# Binding a charged loop and a part-acidic, part-aromatic patch

A surface that mixes acids, arginines and aromatic rings poses an awkward chemical problem: a charge that suits one residue may repel its neighbour, and any buried polar group needs a partner. The target here, a DOMON-like domain-containing protein from Sphingomonadales, presented such a surface to an antibody Fv. Nothing was measured; every structure and outcome was a computed prediction.

Target sequence: MAVLGINVTLVEDDNDRLLLRWRVDGGSALSLPAYSGSGRAEELWTTTCFEMFVQGDDRAYVEYNFSPSQRWAAYRFPTYRDGRSDEGLSDPPVIDHQQGDRFFVMTVKLPRPVDENLRIGLSAVIEEEGGVKSYWALAHPDGEPDFHDPACFIAALPAPVRS

Starting Fv: VH: EVQLQQSGGELAKPGASVKMSCKSSGYTFTDYAMHWAKQAAGAGLEWIGYIYPFNGATAYNAAFKGKATLAADKSSSTAYMAAAALTSEDSAVYYCARGDNGALIYWGQGTTLTVSS VL: DVLMTQAPLTLPVSLGDQASISCRSSQALLYYNDPPKLEWYLQKPGQSPALLIYKASNRYSGVPDRFSGSGSGTDFTLKISRVEAEDLGVYYCFQSELVPYTFGGGTKLEIK

Here is the predicted structure of the unmutated complex.
């Protein structure tokens, strides 16, 4: 496994959009799915895929899957791992990436899903040459990995001040 | 002990509306979704939709969108299903069922709706 | 929508026989490495449905061990190793993987 670490920067810009920048150190052997046009696709987690979980004021949350191929998916869960449905986005995420000799960078820009205080979980499925997969997260729960656990939603963005 | 007590049978005229209830006990009402299903006489089960009482979130089978409306009253631990513009095709037994991660573990006894001419 | 197709529609048996009921989904019931959210219910005559199997293969509490569920992807099976009179009724498979949730058409288990 050549990946040494993953860093993510999460900010909110003046247009009430979230900007994520993922940096994978040692990512030269990353298995990248081919560009296939922007738009929704399913089962993106079967290969290299970057993930964001967004929870507002109640227990409901949205899982976003972002692919280097520029494909994405969003799933809404009314509560922990339950009631999964497709979340439609009228203003889809914009995904760009660059792979260098020793790193991989991907940026994702998307609208803020709700005007509430946000709790955010960040994780990734990484596939490298030879079919080796690894799972990375900003936080892990005690015991077995579970990226849906609200204890993993440790990043925060306060509600925007609009009036 | 978890119990789901559904309201009594209904006789309705075509074009009318009905509202049936499902009162729960023995668990924290807001921790689980309440699901609804239809079974016409001699037919199989159809999933209508669910409601999550903690925030009122709903989802519906497309066949019931515009026909059925799901609601929940946290103060009485009671879920409701209303149906409008009734026809004879709405005659059925309607069940509520408490979900847990999608599995429908506890079922009410059913409410029979008969839509006459 | 995920269409659930059961076979057979009617399954006549003698008491003590093994019974096997199939359920096929129109798309794979997959989410990462999670067990498929596929349930089996029995509705006995005049009764509400009751849960037998959840997540394709887990017996619900109090369900006899003669019931077993198996399968993955699009193909799922419920087996009853030795049918008893109390097992008679209509069996439904149900997917709870993706909204809208959907039932299979049912399989009536009856005495020959």
């Amino acid at each position: 496994m050549a990946v040494l670490g993953i860093n993510v920067t999460l900010v909110e810009d003046d247009n009430d959009r979230l900007l994520l920048r993922w940096r994978v150190d040692g990512g030269s052997a990353l298995s990248l799915p081919a560009y296939s046009g922007s738009g929704r696709a399913e089962e993106l987690w079967t290969t290299t895929c970057f993930e964001m979980f967004v929870q507002g004021d109640d227990r409901a949350y949205v899982e976003y899957n972002f692919s280097p191929s520029q494909r994405w998916a969003a799933y809404r869960f009314p509560t922990y791992r339950d009631g999964r449905s497709d979340e439609g986005l009228s203003d889809p995420p914009v995904i760009d990436h660059q792979q260098g000799d020793r790193f991989f960078v991907m940026t994702v820009k998307l609208p803020r899903p709700v005007d509430e205080n946000l709790r955010i979980g960040l994780s990734a499925v990484i596939e490298e040459e030879g079919g080796v997969k690894s799972y990375w997260a900003l936080a892990h729960p005690d015991g077995e990995p579970d990226f849906h656990d609200p204890a993993c939603f440790i990043a925060a963005l306060p509600a925007p001040v609009r009036s | 002990e978890v119990q789901l007590q559904q309201s009594g049978g209904e006789l309705a005229k075509p074009g009318a509306s009905v509202k049936m209830s499902c009162k729960s006990s023995g668990y924290t009402f807001t921790d689980y979704a309440m699901h609804w299903a239809k079974q016409a006489a001699g037919a199989g089960l159809e999933w209508i939709g669910y409601i999550y009482p903690f925030n009122g979130a709903t989802a519906y089978n497309a066949a019931f969108k515009g026909k059925a409306t799901l609601a929940a009253d946290k103060s009485s631990s009671t879920a409701y299903m209303a149906a409008a513009a009734l026809t004879s095709e709405d005659s059925a037994v309607y069940y509520c069922a408490r979900g847990d991660n999608g599995a429908l573990i506890y079922w009410g006894q059913g409410t029979t709706l008969t839509v006459s001419s | 929508d995920v269409l659930m197709t059961q076979a057979p529609l009617t399954l006549p048996v003698s008491l003590g026989d093994q019974a096997s009921i199939s359920c096929r989904s129109s798309q794979a019931l997959l989410y990462y490495n999670d067990p498929p959210k596929l349930e089996w219910y029995l509705q006995k005559p005049g009764q509400s449905p009751a849960l037998l199997i959840y997540k394709a293969s887990n017996r619900y509490s109090g369900v006899p061990d003669r019931f077993s569920g198996s399968g993955s992807g699009t193909d799922f099976t419920l087996k009853i190793s030795r049918v008893e009179a109390e097992d008679l009724g209509v069996y439904y498979c149900f997917q709870s993987e993706l909204v809208p949730y959907t039932f299979g058409g049912g399989t009536k288990l009856e005495i020959k």

Numbering runs sequentially along each chain, without an antibody scheme. Binder residues are marked heavy-chain or light-chain; all others belong to the target.

At the start, both chains gripped the target loop from Pro78 to Ser85, while CDR-L1 reached a patch containing Trp45, Glu51 and Glu63. Each design was built on and compared with the best so far, called the parent.

## CDR-H2 and the light-chain loops

The first design combined heavy-chain Y52R with light-chain N33E, and predicted affinity fell sharply. Heavy-chain Tyr52 had rested against Pro78, Thr79 and Asp82 and hydrogen-bonded to Asp82, while light-chain Asn33 had only grazed Tyr135. The mutant could not be placed reliably on the target. Either new charge may have been poorly accommodated.

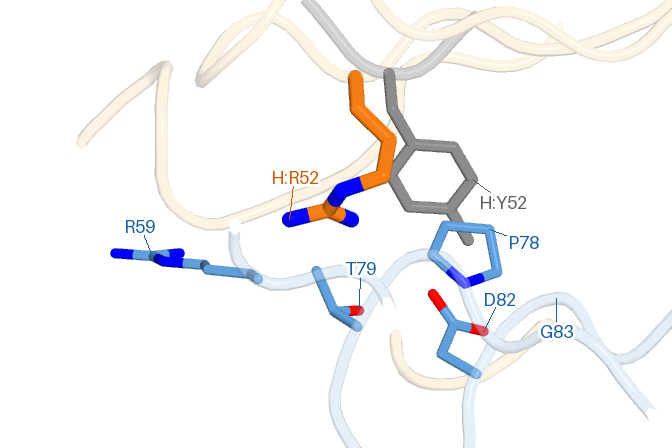
Heavy-chain Y52R is shown near Pro78, Thr79 and Asp82, with the old side chain gray, the new one orange and target residues blue. In every panel, a dashed line is a polar contact in that particular model; only those that persist from model to model count as bonds in the text.

With heavy-chain N55Q and light-chain E97Y, predicted affinity rose. The longer heavy-chain amide hydrogen-bonded to the Pro78 backbone instead of Asp58. The light-chain tyrosine replaced a salt bridge to Arg84 with packing and kept the backbone hydrogen bond. Aromatic rings can lie favorably against arginine, but either mutation could have supplied the gain. Both were carried forward.

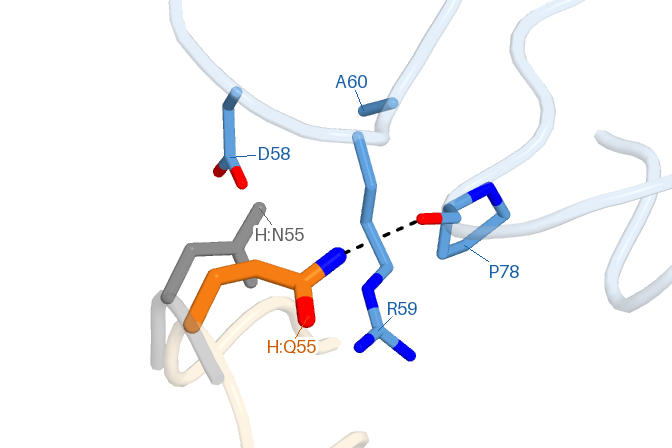
Heavy-chain N55Q appears with target Asp58, Arg59 and Pro78.

Light-chain N33H, D34Y and L98Q together brought a steep fall in predicted affinity. In the parent, light-chain Asn33 had brushed Tyr135, light-chain Asp34 had formed a salt bridge with Arg81, and light-chain Leu98 had lain against Tyr75, Arg84 and Ser85. No dependable complex emerged, and the old contacts alone did not explain the loss.

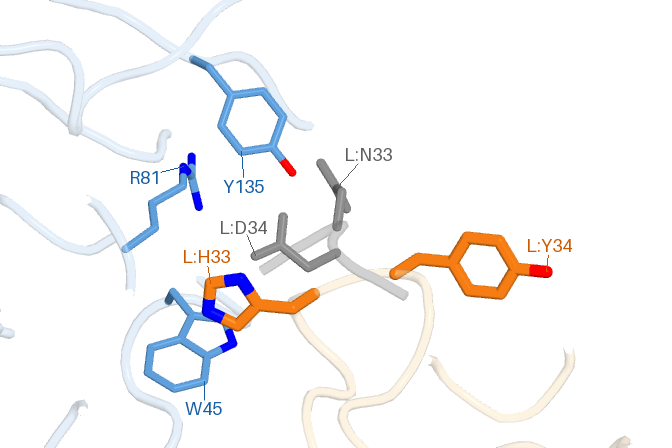
Light-chain D34Y and N33H are overlaid on the parent's pose beside target Trp45, Arg81 and Tyr135.

When heavy-chain F54L and N101V accompanied light-chain L98D, predicted affinity fell far below the parent's. Heavy-chain Phe54 had leaned on Arg59, heavy-chain Asn101 had skimmed Arg81 and Asp82, and light-chain Leu98 had covered Tyr75, Arg84 and Ser85. The new binding geometry was uncertain. Losing the ring or placing an acid near Asp86 could have been costly.

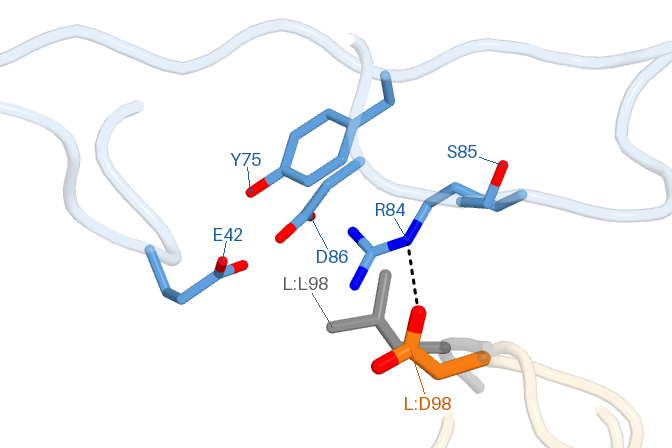
Light-chain L98D is drawn among target Tyr75, Arg84, Ser85 and Asp86.

## CDR-L1 and the patch around Trp45

Heavy-chain N101D was next combined with light-chain Y31Q and L98Q; predicted affinity rose, making this the parent. Light-chain Gln98 still lay against Arg84 but also hydrogen-bonded to it and to Asp86, which a leucine side chain cannot do. An amide both donates and accepts hydrogen bonds, so it plausibly suited this oppositely charged pair.

Light-chain Gln31 kept the tyrosine's bonds to Glu63 and His148, although its packing shrank to Trp45. Heavy-chain Asp101 turned a marginal contact into a close approach to the like-charged Asp82, a reminder that an improved design can contain an apparently unfavorable contact.

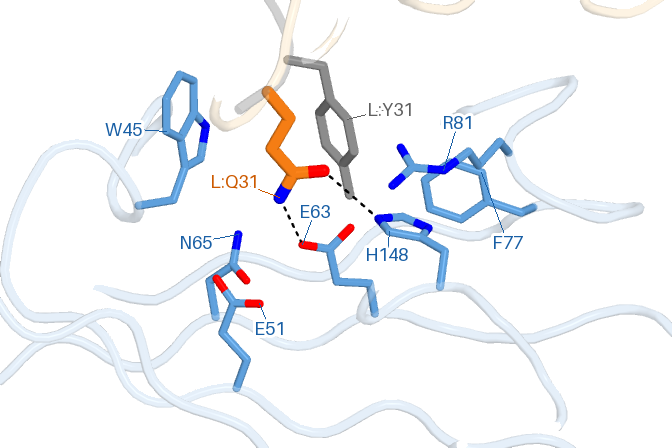
Light-chain Y31Q is shown with target Trp45, Glu63, Phe77 and His148.

For heavy-chain D101E with light-chain Q31R and V99R, the fall in predicted affinity was large. Heavy-chain Asp101 had sat near Asp82, and light-chain Gln31 had bonded to Glu63 and His148. Light-chain Val99 had nestled against Arg84 and Ser85, pairing its backbone with that of Arg84. A long cation there might have crowded or repelled Arg84, but there was no trustworthy pose to confirm this.

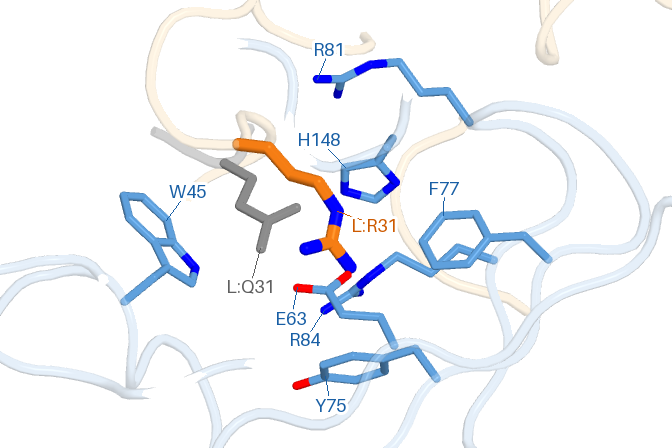
Light-chain Q31R is superimposed on the parent's pose near target Trp45, Glu63, Arg81 and His148.

The design carrying heavy-chain Y52V and light-chain Y32R and N33H rose in predicted affinity, and all three mutations were kept. Light-chain Tyr32 had hydrogen-bonded to Glu51 amid Trp45, Val125, Tyr135 and Phe147. Arginine stayed against Trp45 and formed salt bridges with Glu51 and Glu63, a reasonable match for a patch both acidic and aromatic.

Light-chain His33 turned a glancing contact with Tyr135 into packing and a hydrogen bond. Heavy-chain Val52 still touched Pro78 and Thr79, and although the tyrosine's bond to Asp82 disappeared, heavy-chain His35 gained one. The contributions could not be separated.

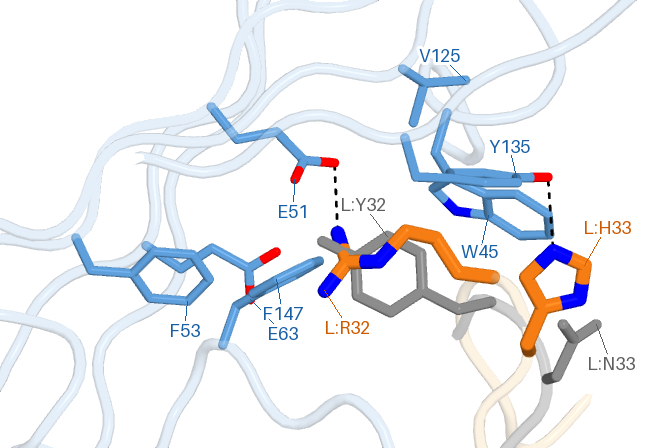
Light-chain Y32R and N33H appear with target Trp45, Glu51, Glu63 and Tyr135.

## Around target Arg81 and Asp82

Heavy-chain F54G, G99N and D101E made predicted affinity fall. Heavy-chain Asn99 hydrogen-bonded to Asp82, which glycine had scarcely reached, and heavy-chain Glu101 extended its predecessor's packing from Arg81 to Tyr80 as well. Heavy-chain Gly54, however, lost the ring's contacts with Asp58 and Arg59. That loss may have outweighed the additions.

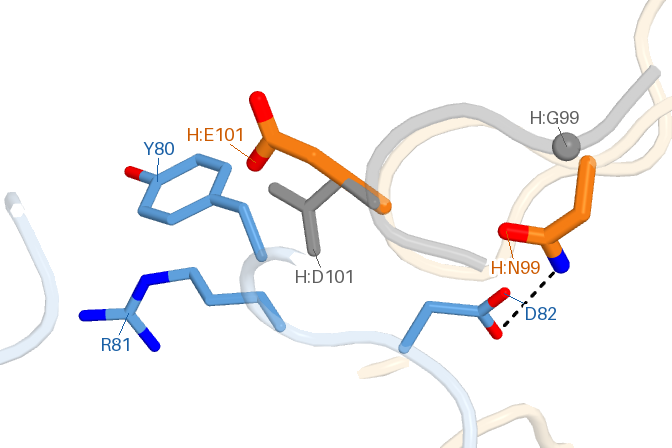
Heavy-chain D101E and G99N are drawn beside target Tyr80, Arg81 and Asp82.

With heavy-chain G99R alone, predicted affinity also fell. Arginine replaced glycine's faint contact with packing and a salt bridge to Asp82, while heavy-chain Asp101 lost its packing against Arg81. Asp82 already had a hydrogen-bond partner, so the added bulk and the cost of stripping water from a charge may have exceeded the benefit.

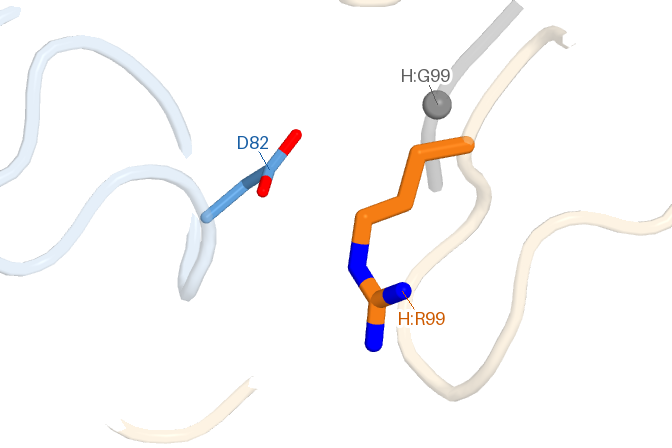
Heavy-chain G99R is shown with target Asp82.

With light-chain D34Y alone, predicted affinity rose, and the mutation was retained. A salt bridge to Arg81 gave way to ring packing, suggesting that this arginine was better served by an aromatic face. Neighbours shifted too. Light-chain Gln31 left Trp45, Glu63 and Asn65 to hydrogen-bond with Arg81, and light-chain Arg32 gained a bond to Ser123 and contact with Phe147.

This parent now held light-chain N33H, D34Y and L98Q, the trio that had fared so poorly earlier. Their effect evidently depended on the surrounding sequence.

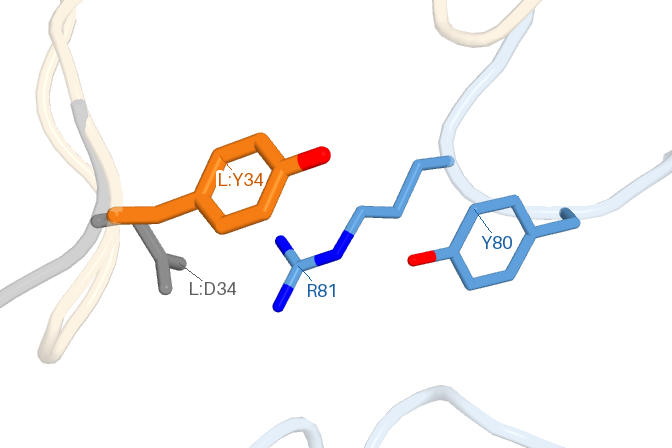
Light-chain D34Y appears beside target Tyr80 and Arg81.

## CDR-L3 and the loop around Arg84

Pairing heavy-chain A33K with light-chain Y97I caused predicted affinity to fall steeply. Heavy-chain Ala33 had lain just within reach of Thr79 and Asp82, and light-chain Tyr97 had both packed against and hydrogen-bonded to Arg84. No convincing bound arrangement was found. Lysine may have lacked room, or the branched isoleucine may have fitted Arg84 poorly.

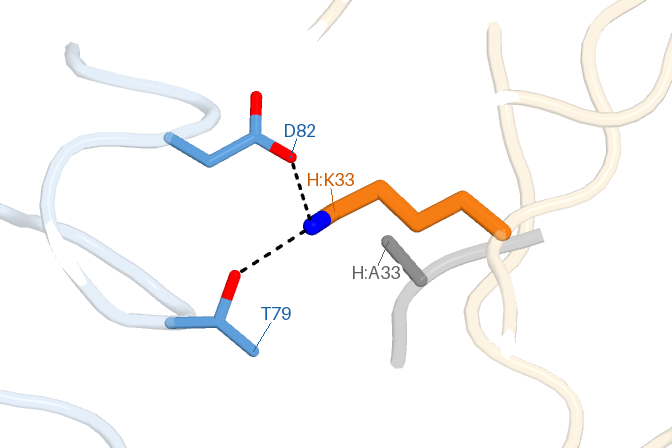
Heavy-chain A33K is drawn with target Thr79 and Asp82.

After light-chain Q31Y, Y97N and Q98R, predicted affinity fell. Light-chain Tyr31 exchanged the bond to Arg81 for bonds to Glu63 and His148 and broader packing. Light-chain Asn97 still hydrogen-bonded to Arg84 but lacked the ring's packing. Light-chain Arg98 replaced glutamine's hydrogen bonds with salt bridges to Glu42 and Asp86, yet brought positive charge close to Arg84. A poorer fit around Arg84 was one possible cause.

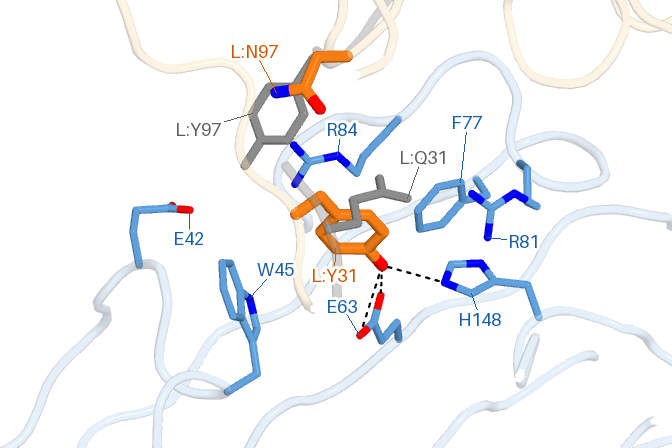
Light-chain Q31Y and Y97N are shown among target Glu63, Phe77, Arg81, Arg84 and His148.

Heavy-chain D31N and Y50N, together with light-chain V99E, produced a large fall in predicted affinity. The mutations removed the charge that heavy-chain Asp31 had offered Arg59, the ring of heavy-chain Tyr50 over Pro78 and Gly83, and the compact light-chain Val99 against Gly83 and Arg84. The modelled complex was too uncertain to show which loss mattered.

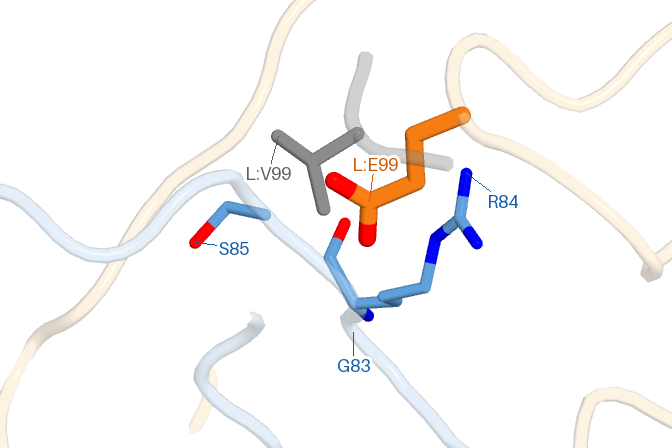
Light-chain V99E appears alongside target Gly83, Arg84 and Ser85.

In the design with heavy-chain G102L and light-chain Y34W and Y97E, predicted affinity fell. Heavy-chain Leu102 found no lasting contact where glycine had grazed Arg81 and Asp82. Light-chain Trp34 stayed on Arg81 and also reached Asp146. Light-chain Glu97 made only a backbone hydrogen bond to Arg84, so the loss of tyrosine's packing may again have contributed.

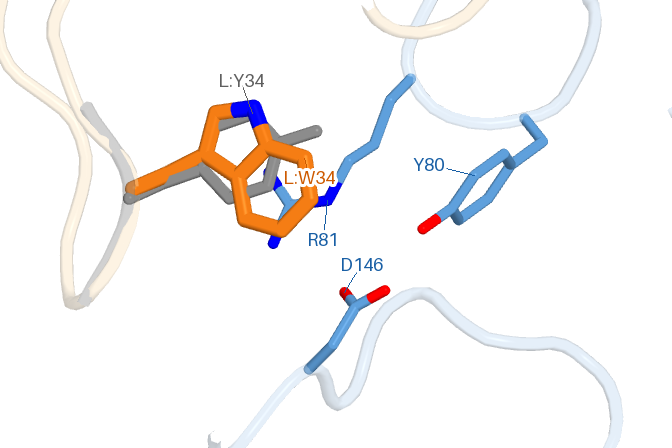
Light-chain Y34W is drawn near target Tyr80, Arg81 and Asp146.

## The whole interface

The best design was the parent obtained by adding light-chain D34Y alone. It carried heavy-chain Y52V, N55Q and N101D and light-chain Y31Q, Y32R, N33H, D34Y, E97Y and L98Q. Its predicted affinity was far above the starting design's, and its interface was modelled with confidence.

Final Fv: VH: EVQLQQSGGELAKPGASVKMSCKSSGYTFTDYAMHWAKQAAGAGLEWIGYIVPFQGATAYNAAFKGKATLAADKSSSTAYMAAAALTSEDSAVYYCARGDDGALIYWGQGTTLTVSS VL: DVLMTQAPLTLPVSLGDQASISCRSSQALLQRHYPPKLEWYLQKPGQSPALLIYKASNRYSGVPDRFSGSGSGTDFTLKISRVEAEDLGVYYCFQSYQVPYTFGGGTKLEIK

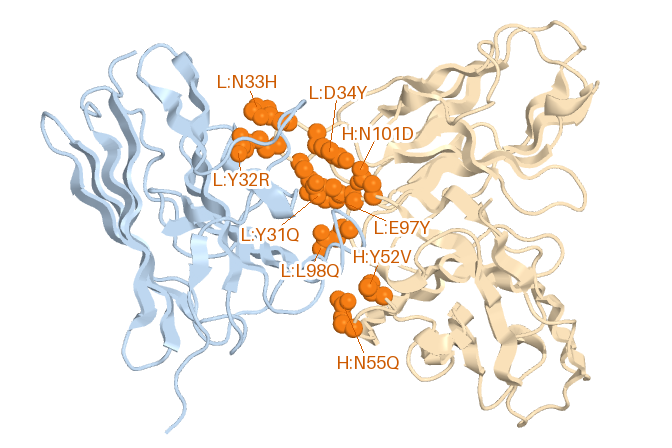
The final complex is shown with the target pale blue, the binder pale orange and side chains that differ from the start as orange spheres.

The predictions favored rings and neutral amides around the loop's arginines: light-chain Tyr34 and Gln31 at target Arg81, and light-chain Tyr97 and Gln98 at target Arg84. They favored a cation, light-chain Arg32, near Glu51 and Trp45, with the ring of light-chain His33 against Tyr135. Of the retained mutations, only light-chain D34Y was tested alone, so the other preferences were less certain.

Elsewhere, the favored design kept an acid and a ring, heavy-chain Asp31 and Phe54, at target Arg59. Target Pro78 received packing from heavy-chain Tyr50 and Val52, and its backbone a hydrogen bond from heavy-chain Gln55. The small, nonpolar light-chain Val99 preserved backbone pairing with Arg84.

The predictions disfavored designs that put a charge at light-chain position 98 or 99, enlarged heavy-chain Ala33, Gly99 or Gly102, or removed the ring of heavy-chain Phe54 or light-chain Tyr97, although most of these mutations came in combinations. On this surface, an added salt bridge was no guarantee of higher predicted affinity.